The binder covered a largely helical patch on its target, a tautomerase from Bacteroidota. Two stretches of the target chain formed this surface, which offered leucines, alanines and an isoleucine alongside charged lysines and glutamates and a few polar residues. The binder was a 64-residue minibinder with two helices. All structures and outcomes described here were computed, not measured, and real binding may differ.

Target sequence: MPYIQLEVRNHYPIETKKALAKAIGKAYAEIMEADIRRITVTIRELGDGSIWRCSEDEPWPAAIMMCDIRSGRPESMREELSKALVLLCNTHLELAVNELNIEFTQHSGDEMYHQWLGRLSDDWKPGGN

Starting binder sequence: MSKKEKLEEAKEFKETVSKFLRGILLELLADKKVSFKTTLPVMREIIKIDEALSEYVEEVAQNQ

The predicted pose of the binder on its target:
Amino acid sequence: MPYIQLEVRNHYPIETKKALAKAIGKAYAEIMEADIRRITVTIRELGDGSIWRCSEDEPWPAAIMMCDIRSGRPESMREELSKALVLLCNTHLELAVNELNIEFTQHSGDEMYHQWLGRLSDDWKPGGN
Amino acid sequence: MSKKEKLEEAKEFKETVSKFLRGILLELLADKKVSFKTTLPVMREIIKIDEALSEYVEEVAQNQ
Repeated sequence: MPYIQLEVRNHYPIETKKALAKAIGKAYAEIMEADIRRITVTIRELGDGSIWRCSEDEPWPAAIMMCDIRSGRPESMREELSKALVLLCNTHLELAVNELNIEFTQHSGDEMYHQWLGRLSDDWKPGGN
Repeated sequence: MSKKEKLEEAKEFKETVSKFLRGILLELLADKKVSFKTTLPVMREIIKIDEALSEYVEEVAQNQ
């Protein structure tokens, strides 16, 4: 199950977060060729002083997104998704382009229980899942 | 116009265009009558425009 965890400093209205989660789910499903019903998005509003990007001088409050996905998708799909995610976060949350880092963690399909199949999954393949 | 002022003008131009384009995207995403199959191509073009504008700003900076 694709899991997208966004960690941000600020707090946002619930409708803004809902609209962002909806847009992220649609972009992921279309770009990564996934079923939107299997996508989970969390938005963790950490608050002032609870998220910092380090620097040679003072640390600064930046954002990070972790995308935990099944192995098998090519780099070009992950790059296109990343560009879309940056744009969506800028559009909905006004995060500047340099504020958001995106990380991917990939795992084999057998590290994921596939509820609809009732078993551990396979790696992603074009036209699958 | 000084080289610094020209660079700042280019950055302001990029920001103005980008802000307008993101406003369009937000309206499309909010419109219940618009499918994401229609919106995704628009997002792709906005990304290309943003990248082109970044290249423009970089070129102005390098010509200092």

In the binder's first helix, Arg22 lay against target Asn90 and Thr91, Leu25 against target Leu87, Leu26 against target Thr91, and Leu29 against target Ala23. In its second helix, Phe36 covered target Lys26, Ala27 and Glu30, while Leu40 met target Glu30 and Ile31. Binder Met43, Ile46 and Ile47 together spanned target Lys83, Ala84, Leu87 and Leu88. Salt bridges joined binder Arg44 to target Glu80 and binder Glu51 to target Lys83. This design was the first baseline, meaning the best design so far, from which each candidate was made and against which it was judged. All mutations were in the binder.

The first candidate changed arginine 22 to histidine and threonine 38 to glutamate. Arg22 had touched target Asn90 and Thr91, while Thr38, in the second helix, had no lasting target contact. The pair appeared beneficial to predicted binding and was carried into the baseline. His22 kept the arginine's partners, reached target Leu87 and formed a hydrogen bond to target Thr91. Glu38 stayed free of the target, though its neighbor Lys37 now lay against target Glu30. A compact ring may have suited this site better than a long, flexible arginine, but this candidate could not separate the two mutations.

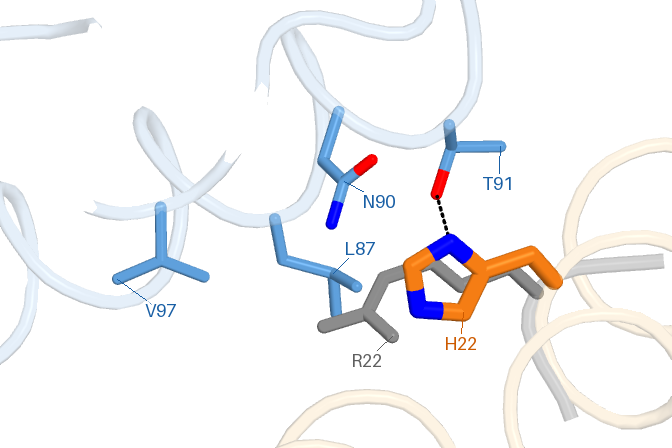
Arginine 22 to histidine, with the old side chain in gray, the new one in orange, and target Leu87, Asn90, Thr91 and Val97 in blue. Here and below, any dashes link polar atoms that lie close in one sampled model; some don't hold up in repeat predictions, and the text doesn't count them.

The next candidate changed leucine 26 to glutamate and leucine 40 to glutamate. In the baseline, Leu26 rested on target Thr91 and His92, and Leu40 on target Ile31. The computed outcome was a greatly destabilized complex, and the baseline stood. The binder could no longer be placed reliably, so no new contacts could be read. Burying carboxylates in place of leucines was probably costly, and position 40 also lay near the like charge of target Glu30. Either mutation could have been responsible.

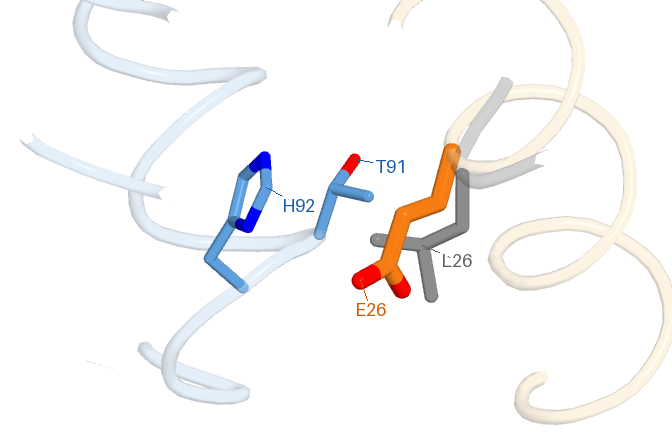
Leucine 26 to glutamate, beside target Thr91 and His92.

Another candidate changed only leucine 40 to methionine, at the contact with target Ile31. This was likely a major setback for predicted binding, and it was dropped. No dependable bound arrangement emerged. Because methionine is also nonpolar, the result suggested that the site needed leucine's shorter, branched shape as well as its hydrophobicity.

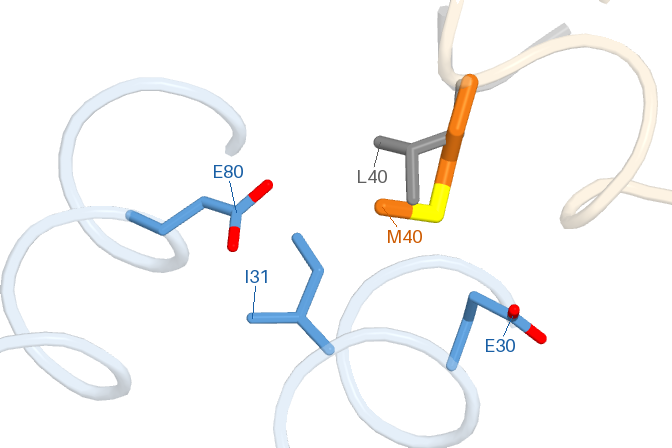
Leucine 40 to methionine, overlaid on the earlier design's pose, with target Glu30, Ile31 and Glu80.

The following candidate changed phenylalanine 36 to arginine, replacing the ring that lay across target Lys26, Ala27 and Glu30. Under this mutation, the predicted affinity moved sharply downward, and the baseline was kept. The binder's position on the target became uncertain. Arginine could in principle have paired with target Glu30, but the site seemed to prefer a flat nonpolar ring over the small alanine and the hydrocarbon portions of its charged neighbors.

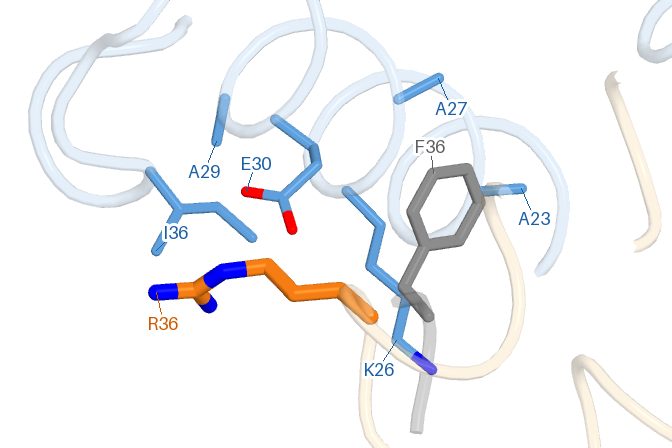
Phenylalanine 36 to arginine, among target residues including Ala23, Lys26, Ala27 and Glu30.

Next came aspartate 50 to glutamate, in the second helix, where Asp50 only grazed target Leu87. When this mutation was examined, modelled binding was enhanced, and it joined the baseline. Glu50 still only brushed that leucine. Binder His22 lost its contact with target Leu87 and its hydrogen bond to target Thr91. Binder Lys37 no longer nestled against target Glu30, although a salt bridge linked them. The mutation added one methylene at the same charge, and the contacts did not explain the gain.

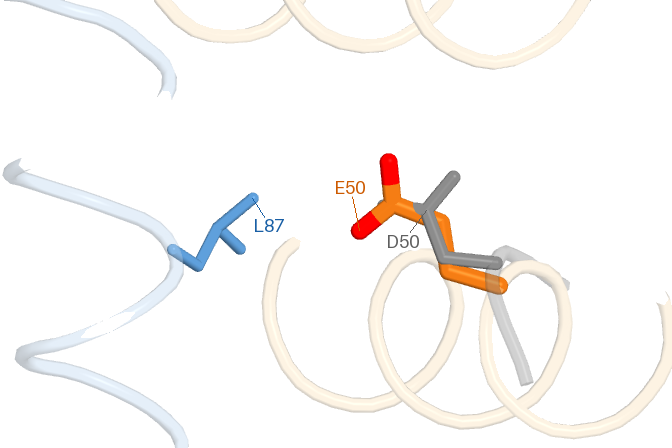
Aspartate 50 to glutamate, near target Leu87.

One candidate combined serine 18 to threonine and glutamate 27 to lysine, in the first helix, with glutamate 45 to isoleucine in the second. None of the old residues touched the target consistently. With these mutations, predicted binding came out about equal to the baseline, and they were not adopted. The new side chains also stayed off the target. Binder Leu29 lost its contact with target Ala23, and binder Lys37 its salt bridge to target Glu30, suggesting that those contacts were dispensable or that their loss was offset.

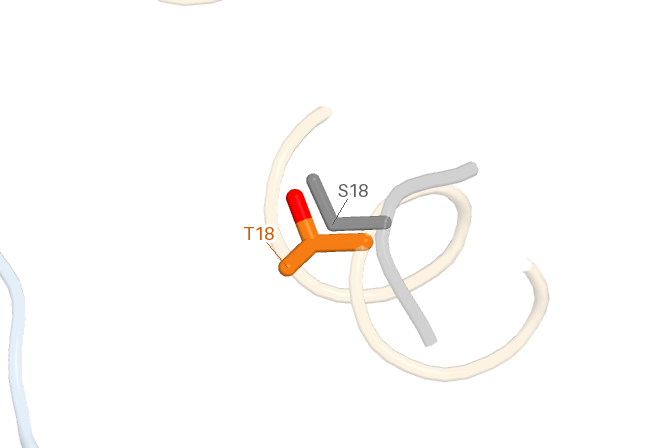
Serine 18 to threonine, with no target residue close enough to draw.

The next candidate changed histidine 22 to lysine, phenylalanine 36 to glutamine and isoleucine 47 to histidine. His22 had met target Asn90 and Thr91, Phe36 had covered target Lys26, Ala27 and Glu30, and Ile47 had leaned on target Lys83 and Leu87. The set appeared severely detrimental to predicted binding and was discarded. The prediction gave no trustworthy placement of the binder. Polar replacements for Phe36 and Ile47 plausibly removed needed nonpolar surface, in keeping with the earlier arginine at position 36, but no single mutation could be blamed.

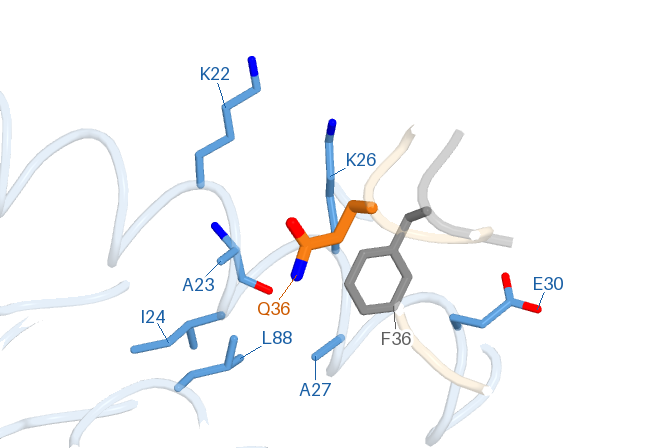
Phenylalanine 36 to glutamine, overlaid on the earlier design's pose, with target residues including Lys26, Ala27 and Glu30.

Another candidate changed lysine 14 to alanine and phenylalanine 20 to proline. Both sat in the first helix without a persistent target contact. The predicted outcome was a much less stable complex, so neither was kept. How the binder sat on the target was left unresolved. Proline lacks the backbone amide hydrogen that a helix uses for hydrogen bonding, so it may have distorted the helix just before its contact residues. The alanine could also have contributed.

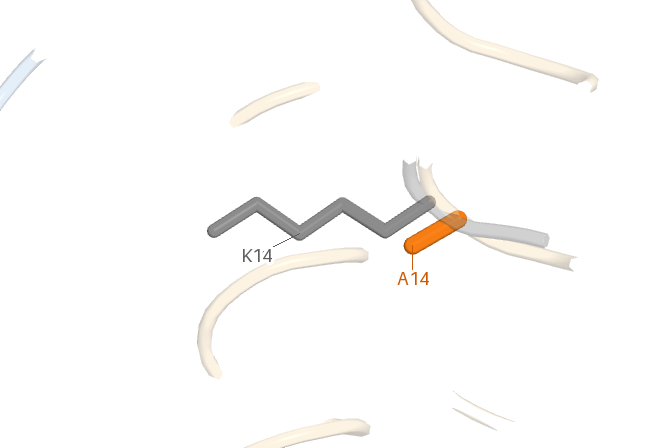
Lysine 14 to alanine, overlaid on the earlier design's pose, with no target residue close enough to draw.

The following candidate changed isoleucine 46 to phenylalanine, where Ile46 had pressed against target Leu87. By the prediction this was likely a large setback, and isoleucine stayed. Despite its greater size, Phe46 made only glancing contact with that leucine. The rigid ring probably could not fit where the branched side chain had, so the extra bulk yielded poorer packing.

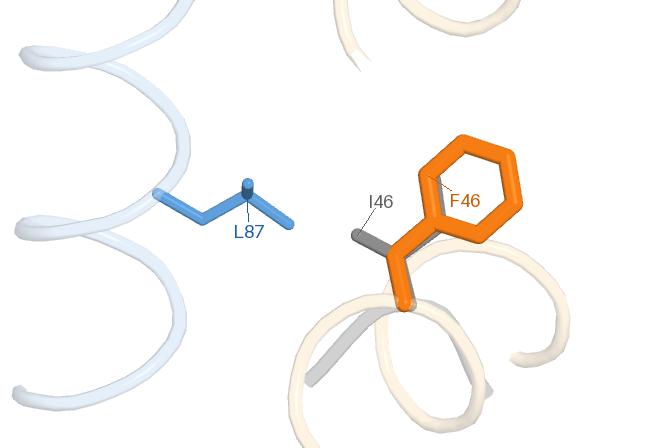
Isoleucine 46 to phenylalanine, beside target Leu87.

Next came leucine 25 to tyrosine, methionine 43 to threonine and arginine 44 to tyrosine. Leu25 had touched target Leu87 and Thr91, Met43 had lain across target Ala84, Leu87 and Leu88, and Arg44 had paired with target Glu80. Under these mutations, the computed affinity fell steeply, and the baseline remained. No credible bound structure was available to inspect. Crowding at position 25, shorter reach at 43 and the missing charge at 44 were all plausible causes, and they could not be told apart.

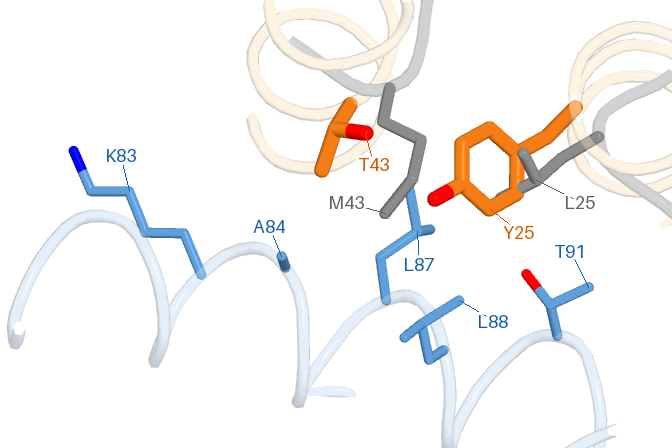
Leucine 25 to tyrosine and methionine 43 to threonine, with target Lys83, Ala84, Leu87, Leu88 and Thr91.

Another candidate combined lysine 4 to glutamate, glutamate 45 to isoleucine and asparagine 63 to glycine. These lay in the first helix, the second helix and the terminal loop, respectively, and none had a regular partner on the target. On examination, predicted binding was enhanced, and all three entered the baseline. The new residues made no steady contact either, but binder Lys37 again settled against target Glu30. An indirect effect through the binder's fold or charge distribution was possible. Ile45 had also been part of an earlier neutral set, and no single mutation could be credited.

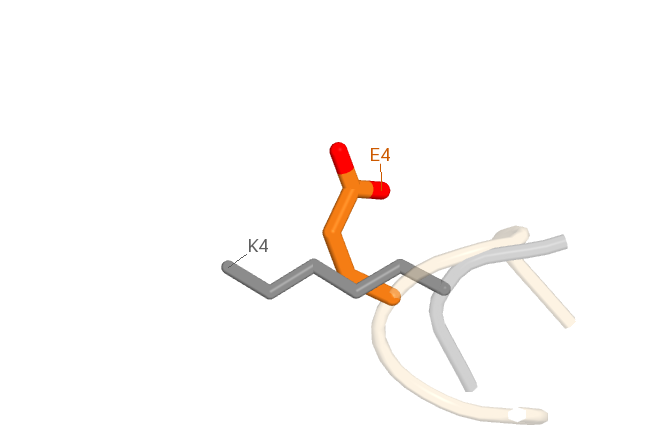
Lysine 4 to glutamate, with no target residue close enough to draw.

The next candidate changed lysine 14 to alanine alone. In this baseline, Lys14 lightly brushed target Val97. With the mutation, modelled binding came out weaker than for the baseline, and lysine was retained. Ala14 had no lasting target contact, so the lysine's reach or charge may have mattered. Binder His22 regained its contact with target Leu87 and its hydrogen bond to target Thr91, a further sign that this bond did not by itself decide the outcome.

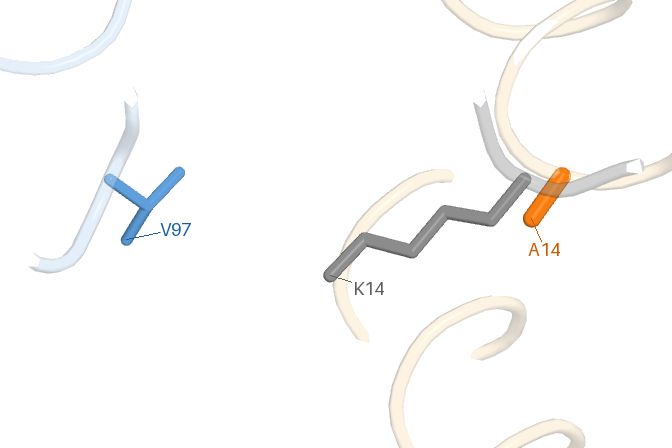
Lysine 14 to alanine, near target Val97.

The following candidate changed alanine 30 to glutamate, at a first-helix position that did not regularly meet the target. It appeared detrimental to predicted binding and was left out. The new glutamate just reached target Ala19, while binder Lys37 lost its salt bridge to target Glu30. The added negative charge may have disturbed that pairing, though the same bridge had been lost earlier without a net penalty.

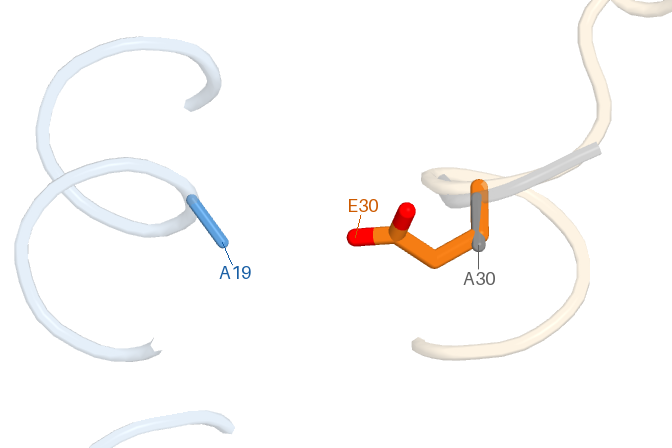
Alanine 30 to glutamate, near target Ala19.

One candidate changed histidine 22 to arginine, restoring the starting residue where His22 touched target Asn90 and Thr91. The computed outcome was a destabilized complex, so histidine stayed. Arg22 held on to target Asn90 but not Thr91. This comparison isolated position 22 and supported a role for histidine in the first gain. Arginine had reached both residues in the starting design, so the ring's advantage may have been a more consistent fit.

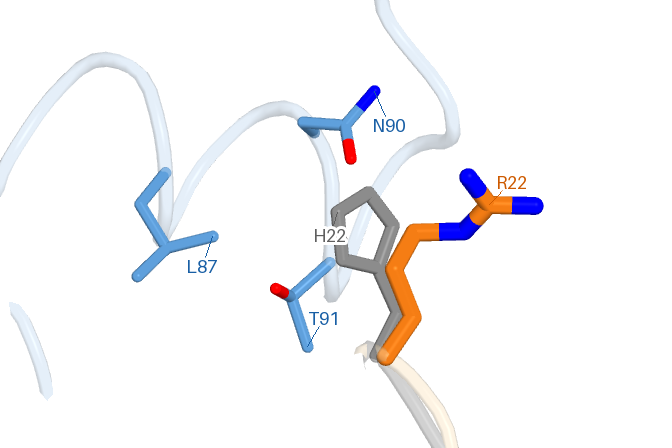
Histidine 22 to arginine, with target Leu87, Asn90 and Thr91.

Next came serine 54 to alanine, in the second helix, where Ser54 had no stable contact with the target. This was likely a setback for predicted binding, and it was not carried forward. Ala54 also stayed clear of the target. Alanine usually favors helices, and the contacts offered no explanation for the loss.

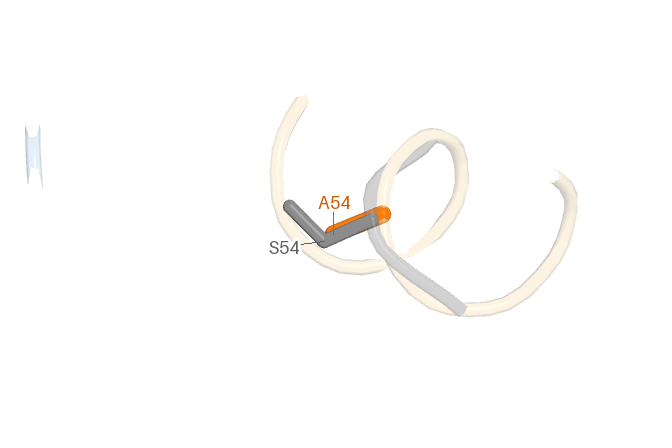
Serine 54 to alanine, with no target residue close enough to draw.

Another candidate paired serine 54 to alanine with glutamine 64 to asparagine, at the end of the chain. Neither old residue engaged the target steadily. Under the pair, the expected affinity moved downward, and the baseline held. The new residues found no regular partners, and binder Lys37 lost its close packing with target Glu30. The result resembled that of Ala54 alone, suggesting that Asn64 did not compensate for it.

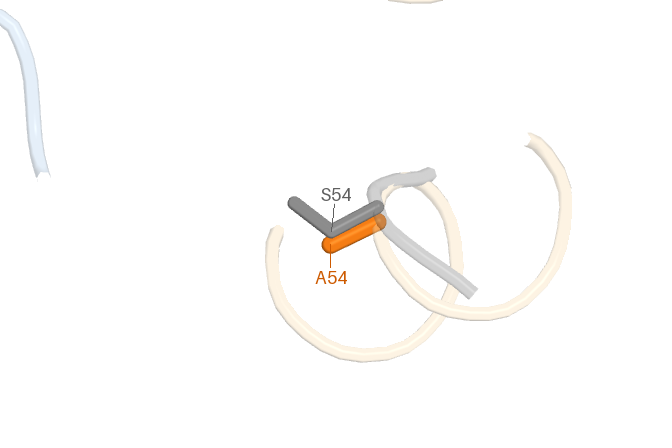
Serine 54 to alanine in the paired candidate, with no target residue close enough to draw.

The best design overall carried lysine 4 to glutamate, arginine 22 to histidine, threonine 38 to glutamate, glutamate 45 to isoleucine, aspartate 50 to glutamate and asparagine 63 to glycine. It was predicted to bind far better than the starting design, and its interface was modelled with confidence.

Final binder sequence: MSKEEKLEEAKEFKETVSKFLHGILLELLADKKVSFKETLPVMRIIIKIEEALSEYVEEVAQGQ

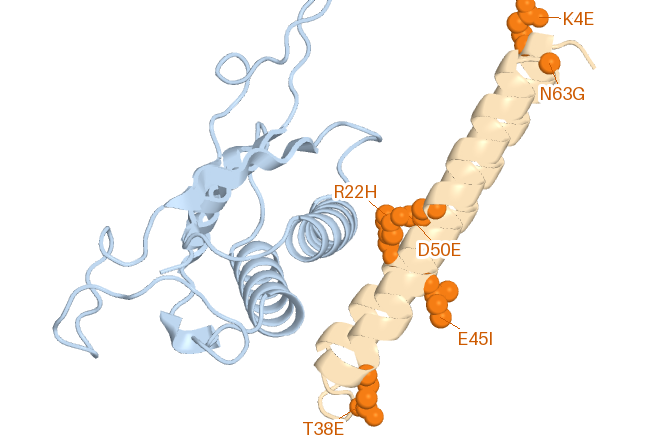
The whole final complex, with the target in pale blue, the binder in pale orange, and side chains that differ from the start as orange spheres.

Against this target, the predictions favored a closely fitted nonpolar face. Binder Leu25, Met43, Ile46 and Ile47 gathered around target Leu87, with binder Leu26 on target Thr91 and His92, and binder Leu29 on target Ala23. Single mutations gave the clearest support for an aromatic ring at binder position 36 over target Lys26, Ala27 and Glu30, leucine at 40 against target Ile31, isoleucine at 46 against target Leu87, and histidine over arginine at 22 beside target Asn90 and Thr91. The favored design also paired binder Lys37, Arg44 and Glu51 with target Glu30, Glu80 and Lys83, respectively, though none of these binder residues was mutated alone. Outside the main contacts, the predictions preferred binder Lys14, Ala30, Glu50 and Ser54 to the alternatives tried. They ran most strongly against candidates that put charged or polar residues on the nonpolar face, reshaped the side chains at 40 or 46 even with nonpolar replacements, or included a proline within the first helix.